The starting design is a 114-residue nanobody (VHH) directed at the bacterial twitching motility protein PilT, of which the sequence here may represent a single domain. It meets the target mainly through CDR1, with further contacts from CDR2, CDR3 and the framework. All structures and binding outcomes below are computed predictions, not measurements.

Target sequence: MATYVITPEVALHLVRDGAATPAGHQLPAPTLLRSQLLSLLYGAVRRGELAERDAERALDAVRALRIRLLGDRVLQATAWRIAERLGLPDTLDAEYLALTRLQADALVTLDPALAAAAEGVVPTAPVEVLTGAHRPGGQGRA

Starting nanobody sequence: QVQLVETGGGLVQPGGSLRLSCTASGFPFFVETMTWYRQAPGKQRELVAVIDSKGSSTNYTDSVRGRFTISRDNTKNMVYLQMNSLKPEDTAVYYCNVKGSESWGQGTQVTVSS

The predicted pose of the binder on its target:
């Protein structure tokens, strides 16, 4: 049993082959994730990187995941202090770091900058931990 | 569903160049970290190059660093591998892949031979 904080990009990664909530894992995220996911999909459509119908499908698929959304005052205060300590330009990444420190075993991210910010602050885990135990026939994790 | 189609392989002399292409479909390509792997006969598939979702961060295995360049075009759902100064040891089937995925294409054969 493990608890992993996930980001909007990781949520989209999880649903790429169909909705699959990892058995025995909890997936918390800041409530910020909802707004960021919507903005991320909208921007991709505007840039021509995703068709609108595919954005709608992706949004529905992420809604079918069992993501536990959190956003209380303790999270906000912790995110502020982390952002100050790291010299960040805003608190957005710090919300993911704060939630990881407060309630999770590790942060899972696809963004190298967020992974770098997590060093010395919270543990991280590779995205492969979210896809289940094993995938026979492969040469390991890609 | 993740679908990946690699093209651009062929026969080339040592010192030559090739550009591989990978067409991706069936998923939100723009959020994914993409990779190139290669597999020579009788060997395990090995990582060659990695590119983050925005194309701003890349990394390479030591044996190709400085000779190969990974790039992407998110509006076309494409990943590329520019291979320069090719050597016989670069002979392999080349595959693109989504980091953390077990979905593989058929690959494209690169043969470097006199």
């Amino acid at each position: 049993m493990a608890t992993y904080v996930i980001t909007p990009e990781v949520a989209l990664h999880l649903v790429r082959d169909g909705a699959a909530t990892p058995a025995g894992h909890q997936l918390p995220a800041p409530t910020l994730l909802r707004s960021q996911l919507l903005s991320l999909l909208y921007g991709a459509v505007r840039r021509g990187e995703l068709a609108e119908r595919d954005a709608e499908r992706a949004l529905d698929a992420v809604r079918a995941l069992r993501i536990r959304l959190l956003g209380d005052r303790v999270l906000q205060a912790t995110a502020w202090r982390i952002a100050e300590r790291l010299g960040l330009p805003d608190t957005l990444d710090a919300e993911y770091l704060a939630l990881t420190r407060l309630q999770a075993d590790a942060l899972v991210t696809l963004d190298p900058a967020l992974a770098a910010a997590a060093e010395g602050v919270v543990p991280t885990a590779p995205v492969e931990v979210l896809t289940g135990a094993h995938r026979p026939g492969g040469q390991g994790r890609a | 569903q993740v679908q990946l189609v690699e093209t651009g392989g062929g026969l080339v002399q040592p010192g030559g160049s090739l550009r591989l292409s990978c067409t991706a479909s069936g998923f939100p390509f723009f959020v994914e970290t993409m990779t190139w792997y290669r597999q020579a006969p009788g060997k395990q598939r090995e990582l060659v190059a990695v590119i983050d979702s925005k194309g701003s961060s890349t990394n390479y295995t030591d044996s190709v660093r400085g000779r190969f360049t990974i790039s992407r075009d998110n509006t076309k759902n494409m990943v590329y591998l520019q291979m320069n100064s090719l050597k016989p040891e670069d002979t392999a089937v080349y595959y693109c892949n989504v980091k953390g995925s077990e979905s593989w294409g058929q690959g494209t054969q690169v043969t470097v031979s006199s």

Residues are numbered sequentially along each chain, not by an antibody scheme. In CDR1, Phe30 lies against the target's Leu40, Leu41, Ala44 and Glu49, Val31 against Glu9 and Leu12, and Glu32 hydrogen-bonds to His13. The target's Arg16 is flanked by the binder's Val2 and Phe27 and forms a hydrogen bond with the backbone of Gly100 in CDR3. Nearby, the binder's Lys99 makes a salt bridge to Glu128, while its Asp52 (CDR2) and Asn74 (framework) rest on Pro112 and Glu49, respectively.

The S57T mutant, altered in CDR2, performs about the same as the starting design in silico. Serine only grazes the target's Pro112, and threonine does likewise despite its extra methyl group. The mutation is not retained.

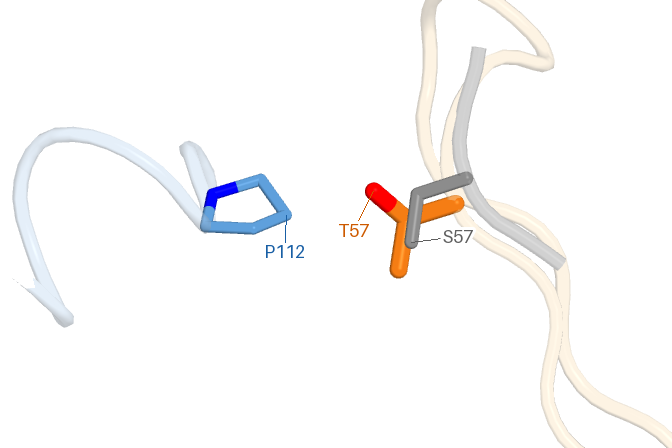
S57T beside the target's Pro112, with the old side chain in gray, the new one in orange and target residues in blue. In every panel, a dashed line is a polar contact in that particular model; the text follows the consensus of the predictions, so the two can differ.

G26V, in CDR1, is expected to help binding. Glycine scarcely reaches the target's Arg16, whereas valine packs against it. The surrounding contacts also change: the binder's Pro28 settles on Leu12 and Arg16, and the backbone of Phe27 hydrogen-bonds to that of the target's Asp17, while Val2 and Phe27 give up their packing on Arg16. Arginine has a nonpolar stem that suits a small hydrophobic neighbor, so the benefit may come from this contact, from the reseated loop, or from both. This mutant becomes the best design so far.

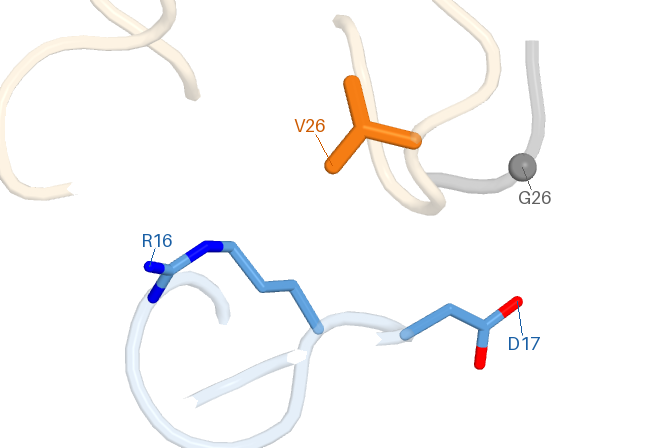
G26V with the target's Arg16 and Asp17.

V31L, also in CDR1, gives a predicted loss relative to that design. Valine contacts the target's Glu9 and Leu12; leucine keeps only Leu12, and the nanobody shifts its pose. The binder's Phe30 trades Leu41 for Leu50 and Glu32 gains a salt bridge to Arg16, but Val26 comes away from Arg16 and Pro28 from Leu12. The longer side chain probably fits poorly here and displaces its neighbors. Val31 stays.

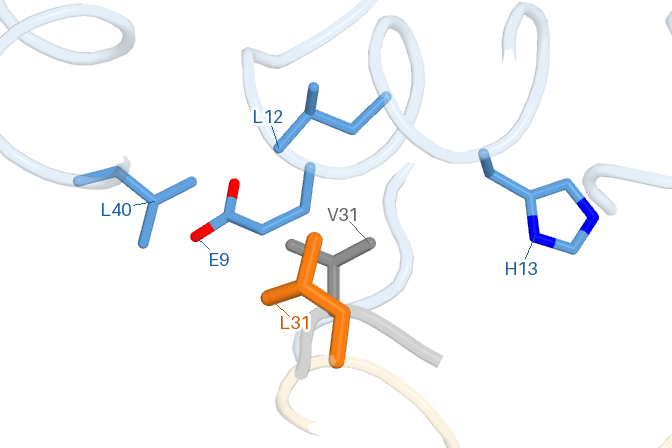
V31L with the target's Glu9, Leu12, His13 and Leu40.

In CDR3, E102L leaves predicted binding essentially unchanged. Glutamate rests on the target's Ala133, and leucine finds no consistent partner. That contact appears to contribute little, and the mutation is not kept.

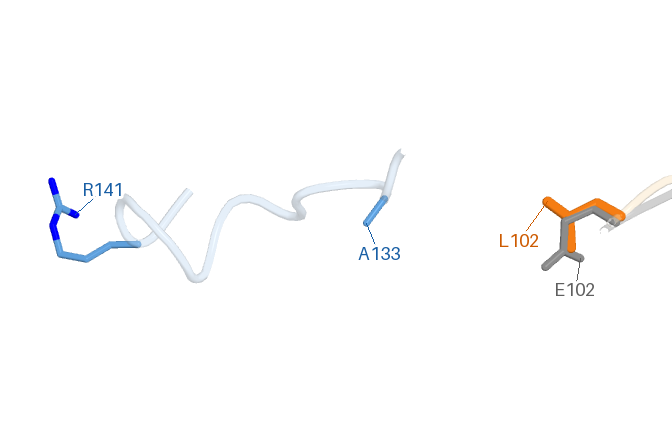
E102L with the target's Ala133 and Arg141.

The CDR1 mutant F30I underperforms the best design so far by a wide margin in silico. The phenylalanine ring spans the target's Leu40, Leu41, Ala44 and Glu49, of which isoleucine retains only Glu49. The hydrogen bond from the binder's Gly100 backbone to Arg16 is lost as well. Hydrophobicity alone is evidently insufficient: a shorter, branched side chain seems unable to cover the helical surface that a flat ring reaches. Phe30 is kept.

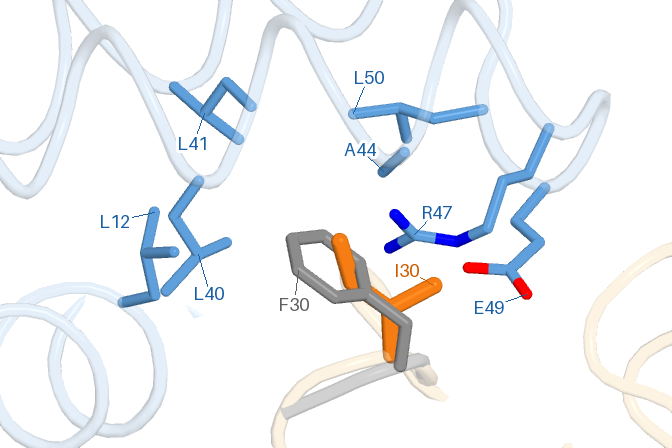
F30I with the target's Leu12, Leu40, Leu41, Ala44, Arg47, Glu49 and Leu50.

Combining E32S in CDR1 with G100I in CDR3 produces a large predicted loss. Beforehand, Glu32 packs against and hydrogen-bonds to the target's His13, and the Gly100 backbone bonds to Arg16. The mutant cannot be placed on the target with confidence, so its contacts are unknown. Serine may be too short to reach His13, and isoleucine may crowd a site that had no side chain, but the two effects cannot be separated. Neither mutation is carried forward.

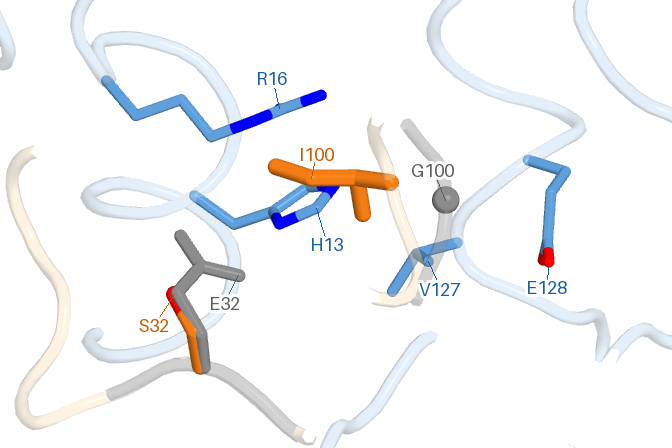
G100I and E32S laid onto the earlier design's pose, with the target's His13, Arg16, Val127 and Glu128.

With P28F in CDR1, the mutant outperforms the best design so far in silico. Proline contacts the target's Leu12 and Arg16; phenylalanine keeps both and extends to Val15, Leu50 and Ala58. The binder's Phe30 also gains Leu12 and Leu50 while releasing Leu41, so the two rings now share one largely hydrophobic patch. The hydrogen bonds from the Phe27 backbone to Asp17 and from the Gly100 backbone to Arg16 disappear, which suggests that the added nonpolar burial outweighs them. P28F joins G26V in the best design so far.

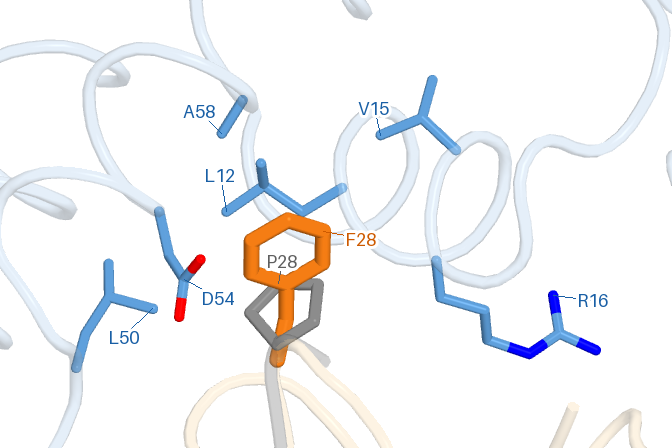
P28F with the target's Leu12, Val15, Arg16, Leu50, Asp54 and Ala58.

Tested on this background, E102L is neutral in silico. Here the binder's Glu102 forms a salt bridge with Arg135, near the target's C-terminus, and leucine again makes no lasting contact. An exposed ion pair competes with water and often adds little, which may explain why this one is dispensable. The design is left as it was.

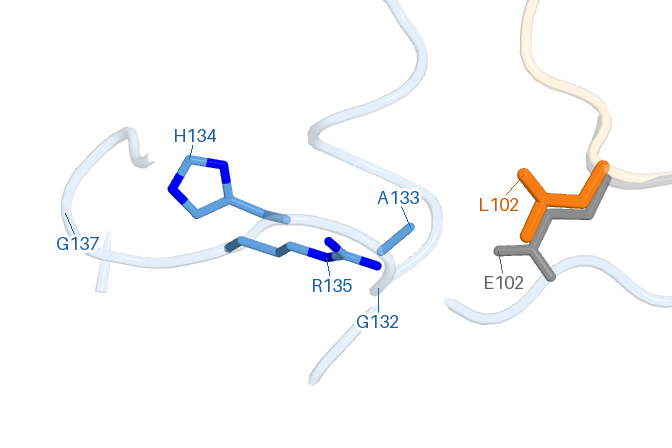
E102L with the target's Gly132, Ala133, His134, Arg135 and Gly137.

The neighboring CDR3 mutation S101L brings no appreciable predicted change. Serine only brushes the target's Arg16, whereas leucine packs against both His13 and Arg16. The binder's Phe27 also picks up Asp54, and Glu102 loses its salt bridge to Arg135. The added packing yields no net benefit, and the contacts do not make clear why. Ser101 remains.

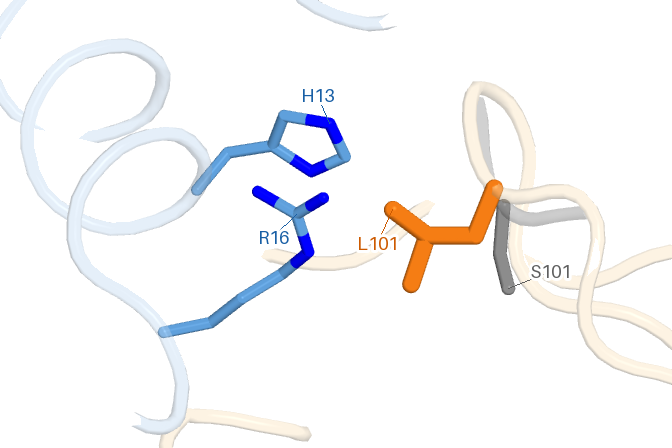
S101L with the target's His13 and Arg16.

F27A and T33I, introduced together in CDR1, yield a predicted gain. Alanine at position 27 still packs on the target's Arg16, so the ring is not needed for that contact. At position 33, threonine hardly meets the target's Leu110, while isoleucine lies against it, a natural pairing of aliphatic side chains. The binder's Lys99 adds packing to its salt bridge with Glu128, and the Glu102–Arg135 pair is lost. The new Leu110 contact is a plausible contributor, but neither mutation is tested alone. Both enter the best design so far.

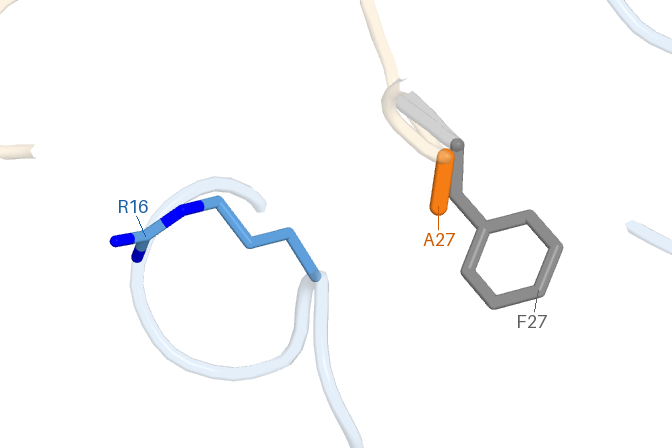
F27A with the target's Arg16.

The CDR3 pair G100E and E102L is expected to hurt binding severely. Gly100 sits lightly against the target's His13, Arg16, Val127, Glu128 and Thr131. Glutamate in its place packs on Pro126 and Val127 but brings a negative charge close to Glu128, and the binder's Lys99 loses both its salt bridge and its packing there. Leu102 gives up the Ala133 contact. Because E102L alone was neutral on earlier backgrounds, G100E is the likelier cause, perhaps through crowding compounded by charge repulsion. Both mutations are dropped.

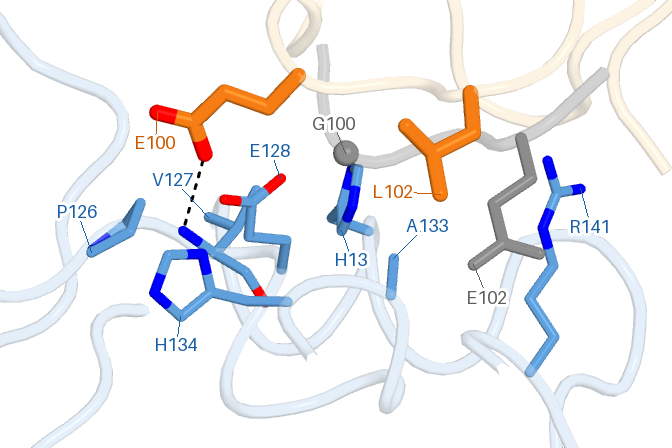
G100E and E102L with the target's His13, Pro126, Val127, Glu128, Ala133, His134 and Arg141.

A mutant carrying F30L in CDR1 and S57A in CDR2 underperforms in silico. Phe30 covers the target's Leu12, Leu40, Ala44, Glu49 and Leu50, whereas leucine holds only Ala44 and Glu49. The binder's Val31 takes up contact with Leu40, and Lys99 stops packing on Glu128. Ala57, like serine, only skims Pro112. Given the result with F30I, removal of the ring is the probable cause, although it is not isolated here. The best design so far is unchanged.

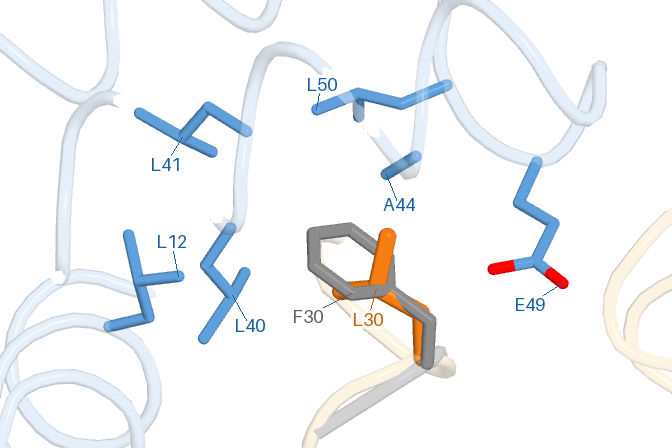
F30L with the target's Leu12, Leu40, Leu41, Ala44, Glu49 and Leu50.

F28G, which strips a CDR1 side chain entirely, results in a predicted loss. Phenylalanine lies against the target's Leu12, Val15, Arg16, Leu50 and Ala58, and glycine keeps no stable contact with any of them. Together with P28F, this supports the view that filling the hydrophobic patch is what makes position 28 useful. Phe28 is retained.

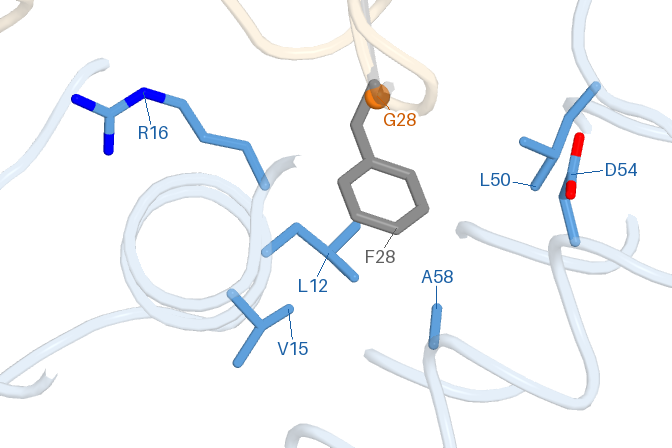
F28G with the target's Leu12, Val15, Arg16, Leu50, Asp54 and Ala58.

Pairing V26T with F30L in CDR1 is expected to hurt binding. Threonine resembles valine in shape but replaces a methyl group with a hydroxyl, and packing on the target's Arg16 fades to glancing contact with Arg16 and Asp17. Leu30 keeps only Ala44 from the surface that phenylalanine covered. As before, the binder's Val31 gains Leu40 and Lys99 loses its packing on Glu128. Both mutations reduce nonpolar contact, so their individual shares are uncertain, and neither is adopted.

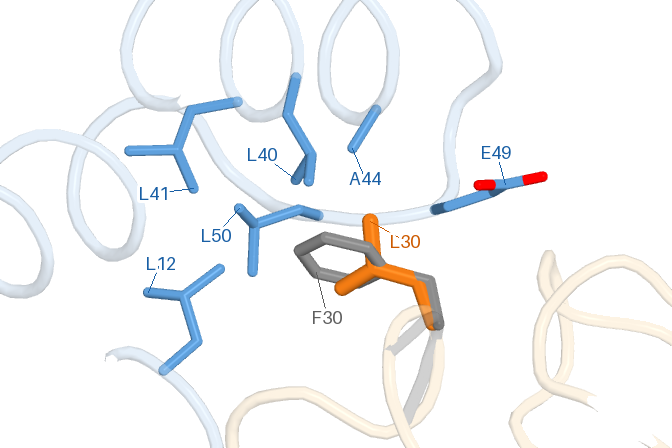
F30L with the target's Leu12, Leu40, Leu41, Ala44, Glu49 and Leu50.

With I33M in CDR1 and G100R in CDR3, the mutant markedly underperforms in silico. Methionine barely reaches the target's Leu110, on which isoleucine packed. Arg100 replaces glycine's light contacts with packing on Glu128, at the expense of the packing that the binder's Lys99 made there, and Glu32 gains a salt bridge to Arg16. A charge complementary to Glu128 therefore does not rescue this mutant. Poor outcomes with isoleucine, glutamate and arginine suggest that position 100 has little room or needs glycine's backbone flexibility, although each came with a second mutation. Ile33 and Gly100 stay.

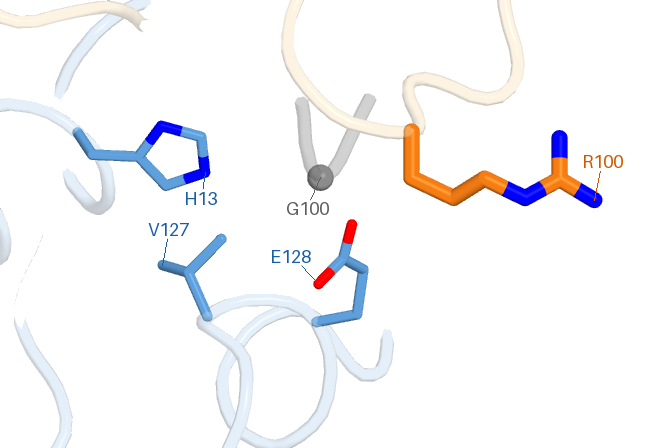
G100R with the target's His13, Val127 and Glu128.

The best design overall carries G26V, F27A, P28F and T33I, all in CDR1. It far outperforms the starting design in silico, and its interface is predicted with confidence.

Final nanobody sequence: QVQLVETGGGLVQPGGSLRLSCTASVAFFFVEIMTWYRQAPGKQRELVAVIDSKGSSTNYTDSVRGRFTISRDNTKNMVYLQMNSLKPEDTAVYYCNVKGSESWGQGTQVTVSS

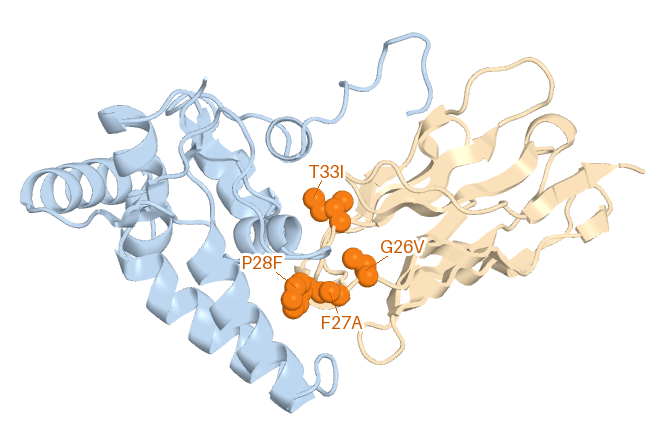
The whole final complex, with the target in pale blue, the binder in pale orange and the side chains that differ from the start as orange spheres.

For this target, the predictions favor a binder that covers the hydrophobic surface formed by Leu12, Val15, Leu40, Ala44, Leu50 and Ala58 with aromatic rings at CDR1 positions 28 and 30. Around this core, they favor compact nonpolar side chains: valine at 26 against the target's Arg16, valine at 31 against Glu9 and Leu12, and, less certainly, isoleucine at 33 against Leu110, with alanine sufficient at 27. The binder's Glu32 and Lys99 keep their polar contacts with His13 and Glu128 and seem worth preserving, though neither is tested alone. The single mutations at binder positions 57, 101 and 102 make little predicted difference. The changes to avoid are shrinking either ring, lengthening Val31 to leucine, and probably replacing Gly100 with a larger residue, whether hydrophobic, acidic or basic.